# A helical minibinder against a RusA family nuclease

A tryptophan, projecting its broad indole ring from a helix, is the landmark of this site. Around it lie aliphatic side chains, a serine and threonine patch, and loops bearing arginines. The target is a RusA family crossover junction endodeoxyribonuclease from the Rhizobium/Agrobacterium group.

Here is the target sequence: MVSREESEGQSMTRVISFDLPMPPSLWNLYVGRGISQRRSKQYKDWIEEAGWMLIAQRNRGGKFKRFPGDVIVTIDAYRGGNKGRDIDNILKAVCDLLQSTSTISNDNCVVDLHARWVDEGVPCTVTVRDAA

And here is our starting minibinder, 91 residues long: GLGDVKKFAKRMDKEFRKMKKEMEKVVKQGSSEAEKEKMTDINQDYFDKVVRMGEKEIAKQKSELVKALIKKVFAKTIRKIIEVFFDAMAQ

Backbone model:
């Protein structure tokens, strides 16, 4: 049995949101062919900016602790000027960033992924929550 | 001062080079799930350490110019670590 007041007054799961720059499209992440393939300047610049922004935001409430298990990820991206882009083209950059910044424990921990264009707000908001 | 920026950059570069060497050793062993778990562990350990170092350095600086320079070194180091990890995991 769960106490009504304590359970309702405290979150049983953790939710954190990050405001990020618009992720580059999947098609713009790499340039070159075969062994010469390398990250584009656009992608390198985005990783640098978004990586720093994510780190700065995740520590606002104190010492950040990596999500320990399965997570649900929601990506809200501002559509203005982006009507020609497929929403699924921004998934890789975001998910790779969450993994590489040690925000989530493992790439296979994302058990539910929602992505949608929104009509207002910042370029990109990524929300991570415990799946349990 | 500006000397703090130079010292911080050297410390960041040292941690990056250690991370890269450890990652390269695992890459030479293979790319099975066992190696990918090791790569993930290495990335998590070094990323967390570098973040703690960057946060400490920023917190002790009073000059906004020095803070801005420290932040640039920090952001660049984070990108480099991320890139090494991506490269290792993609093999």
């Amino acid at each position: 049995m769960v106490s009504r007041e304590e359970s309702e007054g405290q979150s049983m799961t953790r939710v954190i949101s990050f405001d990020l720059p618009m992720p580059p499209s999947l098609w713009n992440l790499y340039v070159g062919r075969g062994i010469s393939q390398r990250r584009s300047k656009q992608y390198k610049d985005w990783i640098e900016e978004a990586g720093w922004m994510l780190i700065a935001q995740r520590n606002r409430g104190g010492k950040f602790k990596r999500f320990p298990g399965d997570v649900i990820v929601t990506i809200d991206a501002y559509r203005g000027g982006n009507k020609g882009r497929d929403i699924d083209n921004i998934l890789k950059a975001v998910c790779d960033l969450l993994q590489s910044t040690s925000t989530i424990s493992n790439d296979n921990c994302v058990v539910d992924l929602h992505a949608r264009w929104v009509d207002e707000g910042v370029p990109c908001t990524v929300t991570v929550r415990d799946a349990a | 001062g500006l000397g703090d920026v130079k010292k911080f950059a050297k410390r960041m570069d040292k941690e990056f080079r250690k991370m890269k060497k450890e990652m390269e050793k695992v890459v030479k062993q293979g790319s099975s799930e066992a190696e990918k778990e090791k790569m993930t562990d290495i990335n998590q350990d070094y990323f967390d350490k570098v973040v703690r170092m960057g946060e400490k350095e920023i917190a002790k600086q009073k000059s906004e110019l020095v803070k801005a320079l420290i932040k640039k070194v920090f952001a660049k180091t984070i990108r480099k670590i991320i890139e090494v990890f991506f490269d290792a995991m993609a093999q």

The binder faces the target with its second and third helices. At each step we make one mutation in the reference, meaning the best design so far, and compare the two. All structures and outcomes come from computational prediction, and none has been confirmed by experiment.

## 1. Lysine 71 to asparagine

We begin on binder helix 3, where Lys71, resting against the target's Trp52, becomes asparagine. Predicted binding is unchanged, and we keep the lysine. Asparagine still reaches the ring, so this contact seems not to need a long, charged side chain.

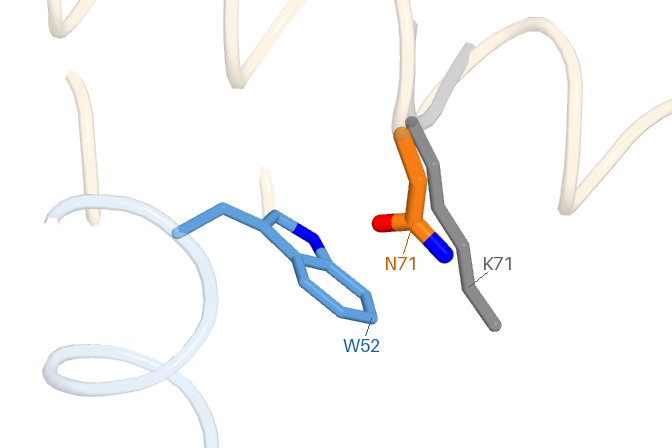
Lysine 71 to asparagine beside target Trp52, with the old side chain in gray, the new one in orange and the target in blue. Throughout, dashed lines are the polar contacts of just the one model drawn; the text counts only contacts that most of the models share.

## 2. Phenylalanine 86 to glutamate

Farther along helix 3, glutamate replaces Phe86, whose ring touches the target's Arg39, Ile47, Asp96 and Ser100. The modelled interface improves, and this design becomes the reference.

Glu86 forms a salt bridge with target Arg39 and a hydrogen bond to target Tyr43. These polar partners apparently outweigh both the lost aromatic packing and the nearby negative charge of target Asp96.

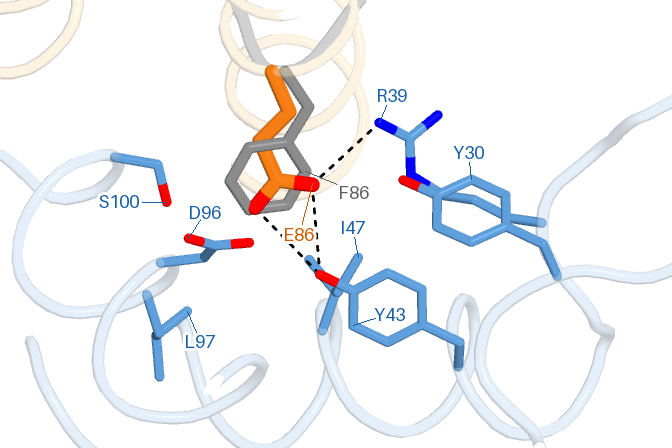
Phenylalanine 86 to glutamate, among target residues including Arg39, Tyr43, Ile47 and Asp96.

## 3. Arginine 79 to glutamate

Arg79, on helix 3, lies along the target's Lys44, Ile47 and Glu48, forming a salt bridge with the glutamate while sitting near the lysine's like charge. We reverse its charge with glutamate. Predicted binding is sharply reduced.

Glu79 only grazes target Glu48, and the binder shifts. The likely cause is that an attractive pair has become a repulsive one.

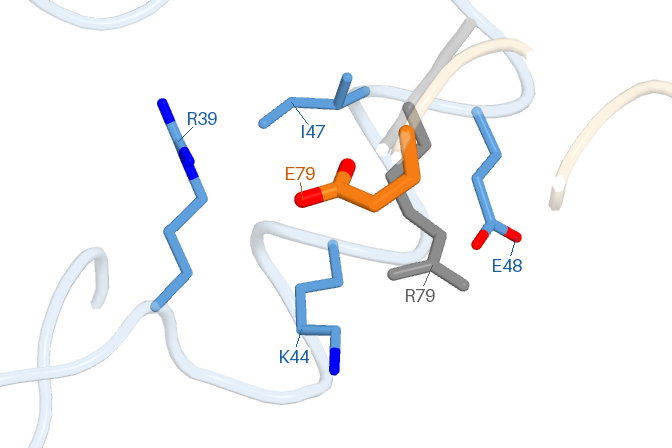
Arginine 79 to glutamate, with target Arg39, Lys44, Ile47 and Glu48.

## 4. Alanine 75 to glycine

Next, glycine replaces Ala75, removing a helix 3 methyl group that touches target Trp52. The variant is about level by the score, so alanine stays.

Gly75 just brushes target Glu48. The binder also moves, bringing its Glu37, Thr40 and Asp41 against target Arg66 while giving up contacts with target Asn59 and Ile47. Gains and losses may cancel.

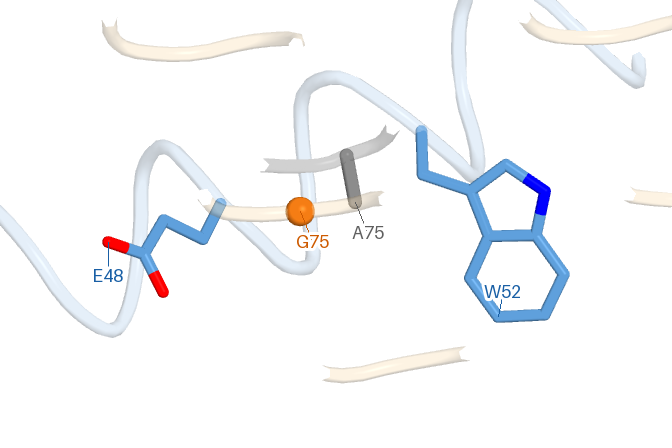
Alanine 75 to glycine, with target Glu48 and Trp52.

## 5. Arginine 79 to glutamine

We return to Arg79, the partner of target Glu48, and try neutral glutamine. This is expected to be a weaker binder.

Gln79 still lies against the target's Ile47 and Glu48, and it hydrogen bonds to the backbone of target Lys44, but the salt bridge is gone. Removing the charge costs less than reversing it, which suggests that attraction to Glu48 matters.

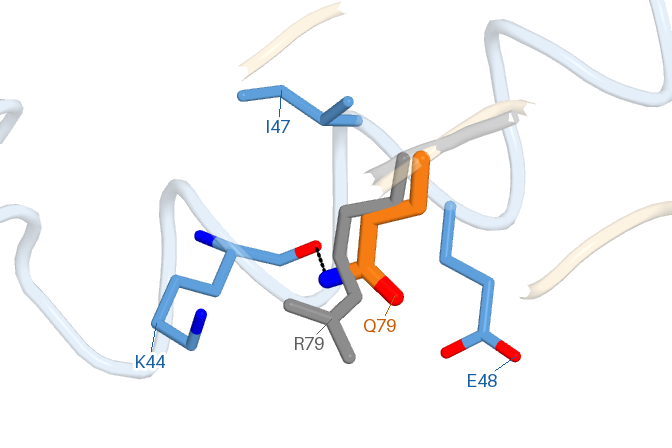
Arginine 79 to glutamine, with target Lys44, Ile47 and Glu48.

## 6. Aspartate 87 to glycine

Near the end of helix 3, Asp87 forms a salt bridge with target Arg39. Changing it to glycine is predicted to diminish binding.

Gly87 makes no lasting contact, the binder repositions, and its Glu83 also leaves that arginine. The lost charge pair is a plausible cause, though glycine may loosen the helix too.

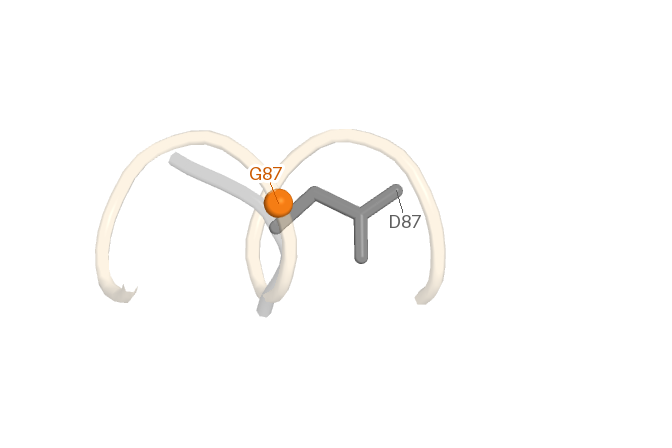
Aspartate 87 to glycine, with the old binder superimposed on the new pose and no target residue near enough to draw.

## 7. Isoleucine 58 to leucine

On helix 2, Ile58 leans on target Trp52, and we exchange it for its isomer, leucine. The modelled interface is about as good as before, and the reference stands. Leu58 has no consistent contact with the target, so this bit of packing seems dispensable.

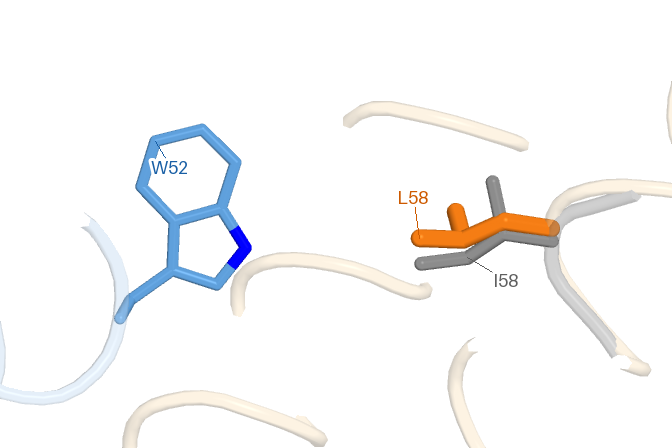
Isoleucine 58 to leucine, beside target Trp52.

## 8. Glutamine 44 to tyrosine

Gln44, on helix 2, sits against the target's loop residues Arg66 and Ser102. With tyrosine in its place, the design is inferior by the score.

Tyr44 keeps the same neighbours, so local contacts offer little explanation. Farther away, among other changes, binder Glu86 loses its hydrogen bond to target Tyr43.

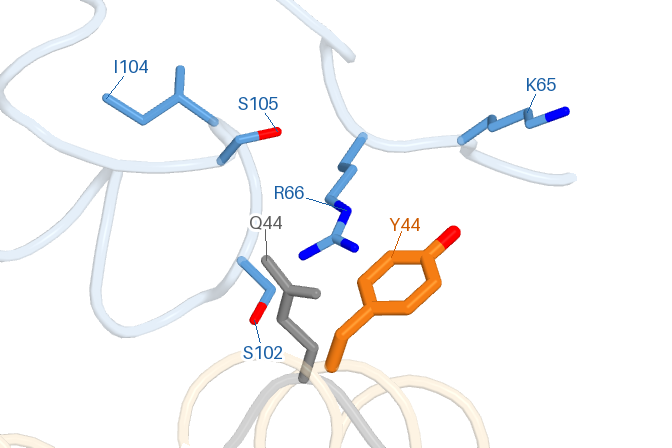
Glutamine 44 to tyrosine, with target residues including Arg66, Ser102 and Ser105.

## 9. Glutamine 44 to serine

Now the same Gln44, beside target Arg66 and Ser102, becomes a small serine. Predicted binding is reduced.

Ser44 scarcely reaches target Ser102, and the bond from binder Glu86 to target Tyr43 again disappears. With both a larger and a smaller residue falling short, glutamine's particular length and shape may be what suits these loops.

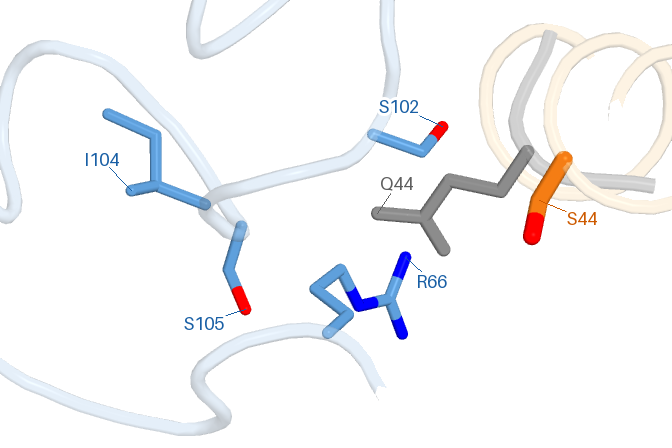
Glutamine 44 to serine, with target Arg66, Ser102, Ile104 and Ser105.

## 10. Glutamine 44 to phenylalanine

Staying at Gln44, we offer target Arg66 and Ser102 a nonpolar phenylalanine. The modelled interface deteriorates.

The ring keeps those neighbours and adds the target's Arg58 and Phe64, but hydrogen bonds to target Asn59 and Tyr43 are lost elsewhere. Every replacement of Gln44 disturbs the distant Tyr43 bond, hinting that this position influences how the whole binder sits.

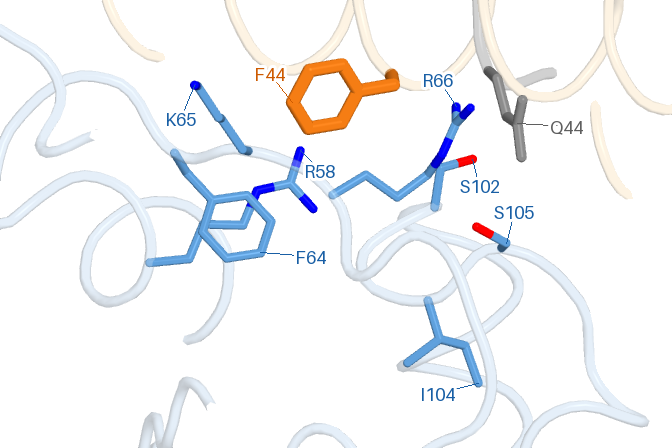
Glutamine 44 to phenylalanine, with target residues including Arg58, Phe64, Arg66 and Ser102.

## 11. Aspartate 48 to valine

One turn along helix 2, Asp48 pairs with target Arg66 in a salt bridge, and we substitute valine. The result is expected to be a much weaker binder.

Val48 finds no steady partner. A short hydrocarbon cannot answer the arginine's charge, which probably explains much of the loss.

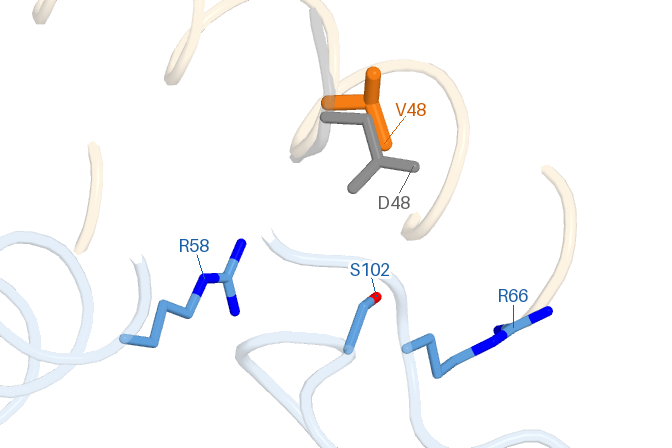
Aspartate 48 to valine, with target Arg58, Arg66 and Ser102.

## 12. Glutamate 83 to aspartate

Glu83, on helix 3, rests against target Arg39 and hydrogen bonds to it through the binder backbone. Aspartate keeps the charge and is one methylene shorter. The variant is far inferior by the score.

Asp83 does form a salt bridge with that arginine, but the binder shifts, and its Arg79 and Ile82 both leave target Ile47. Perhaps the shorter acid pairs up only at the expense of neighbouring packing.

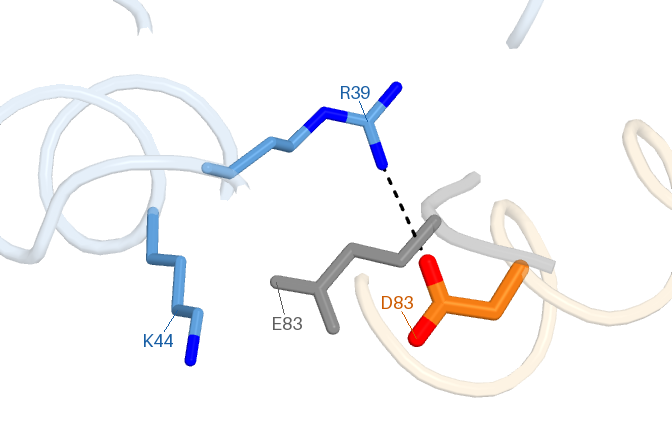
Glutamate 83 to aspartate, with target Arg39 and Lys44.

## 13. Isoleucine 82 to leucine

Next door, Ile82 nestles against the target's Ile47 and Ser100. Moving its branch point by changing it to leucine is predicted to diminish binding greatly.

Leu82 retains only target Ser100, and hydrogen bonds to target Asn59 and Tyr43 vanish elsewhere. Side chain shape probably matters here, although the lost Ile47 contact cannot be the whole story, since step 4 loses it without penalty.

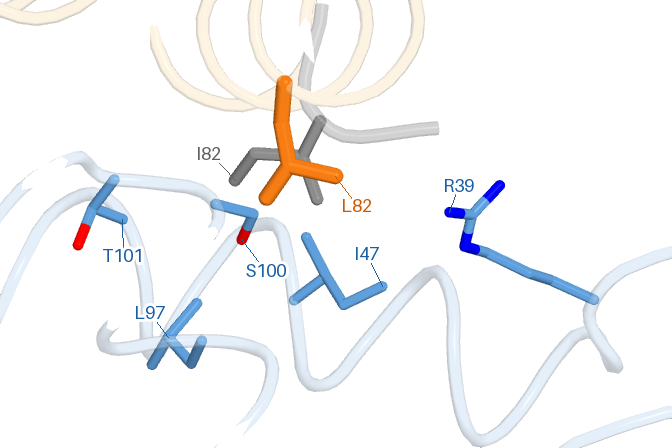
Isoleucine 82 to leucine, with target residues including Ile47, Leu97, Ser100 and Thr101.

## 14. Lysine 72 to valine

Lys72, on helix 3, makes a glancing contact with target Glu48, and here it becomes valine. Predicted binding is essentially unchanged, so the mutation is not carried forward. Val72 does not engage the target, and there was presumably little to lose.

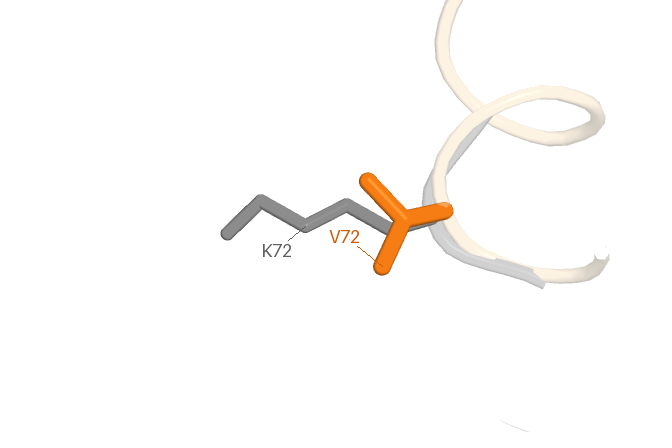
Lysine 72 to valine, with no target residue close enough to show.

## 15. Arginine 79 to phenylalanine

Back at Arg79, which lies across the target's Lys44, Ile47 and Glu48, we try phenylalanine. The modelled interface deteriorates.

The binder shifts, and the ring touches all those residues plus target Arg39, but it cannot form a salt bridge. As with glutamine, packing seems unable to substitute for a positive charge facing Glu48.

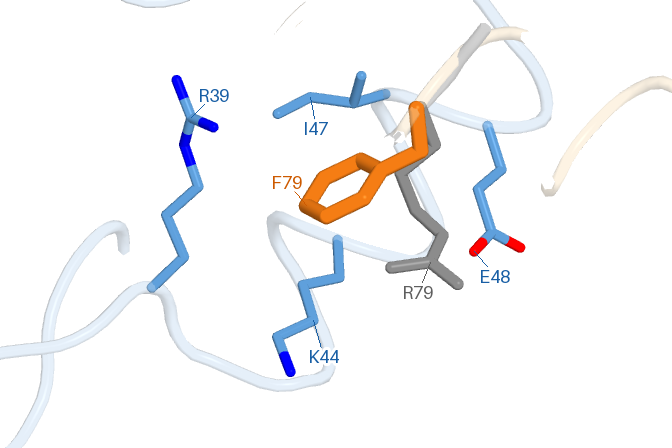
Arginine 79 to phenylalanine, with target Arg39, Lys44, Ile47 and Glu48.

## 16. Phenylalanine 74 to alanine

Phe74, on helix 3, meets target Trp52, and we trim it to alanine. The mutation is predicted to boost binding, and it joins Glu86 in a new reference.

Ala74 still touches the tryptophan. The binder resettles with its Glu37 and Asp41 forming salt bridges to target Arg66 and its Thr40 alongside, while some contacts, including one to target Asn59, are lost. Less bulk may let the helices fit better around Trp52. Similar shifts accompany neutral and unfavorable mutations, so the Arg66 contacts alone do not explain the gain.

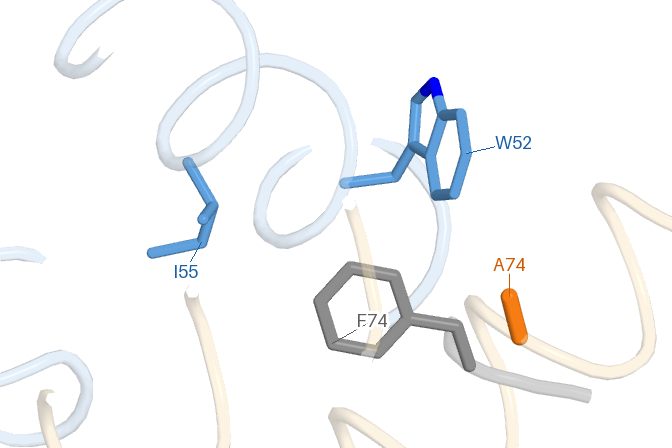
Phenylalanine 74 to alanine, with target Trp52 and Ile55.

## 17. Phenylalanine 47 to tyrosine

On binder helix 2, Phe47 presses against the target's Ile55 and Thr101. Changing it to tyrosine adds a hydroxyl group. Predicted binding is reduced.

Tyr47 keeps that packing and even hydrogen bonds to the backbone of target Ser100, so the contacts do not account for the result. Stripping water from the hydroxyl may cost more than the new bond returns.

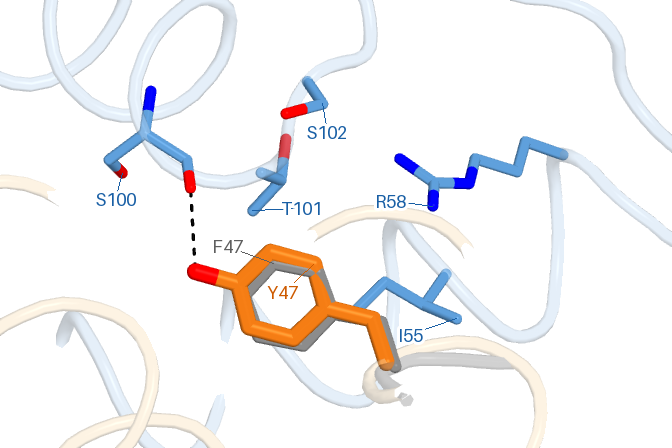
Phenylalanine 47 to tyrosine, with target residues including Ile55, Ser100 and Thr101.

## 18. Phenylalanine 85 to serine

Phe85, on helix 3, lies against target Ser100, and we replace it with serine. The modelled interface holds about steady, and the reference remains.

Ser85 has no stable contact, and binder Asn43 loses its hydrogen bonds to target Ser100 and Ser102. Binder Ile78 gains packing against target Ile55, which may partly compensate.

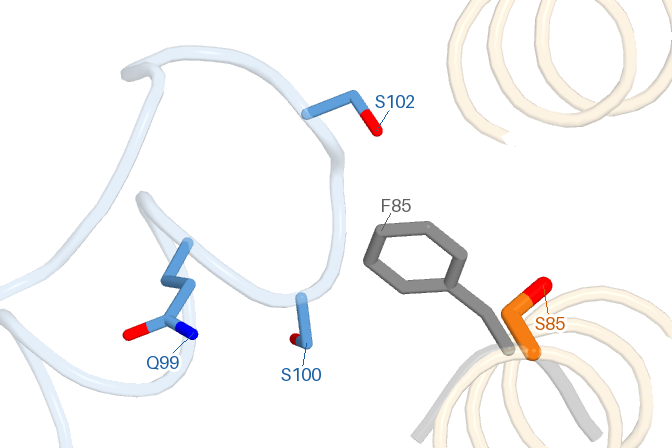
Phenylalanine 85 to serine, with target Gln99, Ser100 and Ser102.

## What this target wants

The best design carries phenylalanine 86 to glutamate and phenylalanine 74 to alanine. It is far superior to the start by the score, and its interface is predicted with confidence.

Here is its sequence: GLGDVKKFAKRMDKEFRKMKKEMEKVVKQGSSEAEKEKMTDINQDYFDKVVRMGEKEIAKQKSELVKALIKKVAAKTIRKIIEVFEDAMAQ

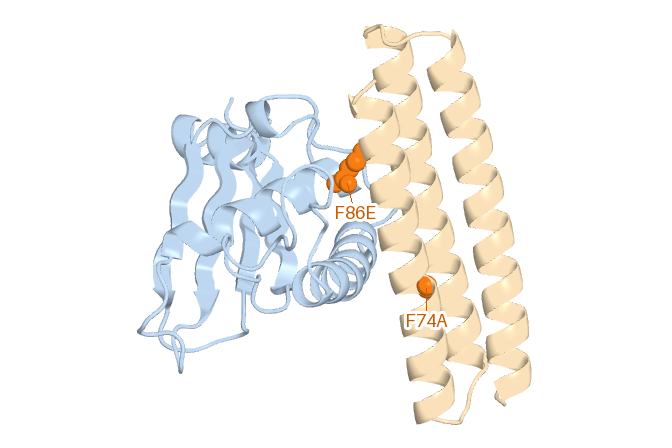
The final complex, with the target in pale blue, the binder in pale orange and the side chains that differ from the start as orange spheres.

First, the predictions favor matched charges: glutamate at binder position 86 for target Arg39, arginine at 79 for target Glu48, and aspartate at 48, which pairs with target Arg66 at first and target Arg58 in the final pose. They also favor keeping the binder's Glu83 and Asp87, although both are tested only in the earlier pose and neither is among the final contacts.

Second, they favor fit over bulk. That means a small alanine at binder position 74 against target Trp52, phenylalanine at 47 against target Ile55 and Thr101, isoleucine at 82 beside target Ser100, and glutamine at 44 facing the loops. Binder positions 58, 71, 72, 75 and 85 each tolerate the one substitution tried.

They disfavor removing or reversing the paired charges, putting an aromatic ring or a serine at binder position 44, and adding a hydroxyl at 47. Even conservative swaps deserve care, since leucine at 82 and aspartate at 83 bring some of the largest losses in predicted binding.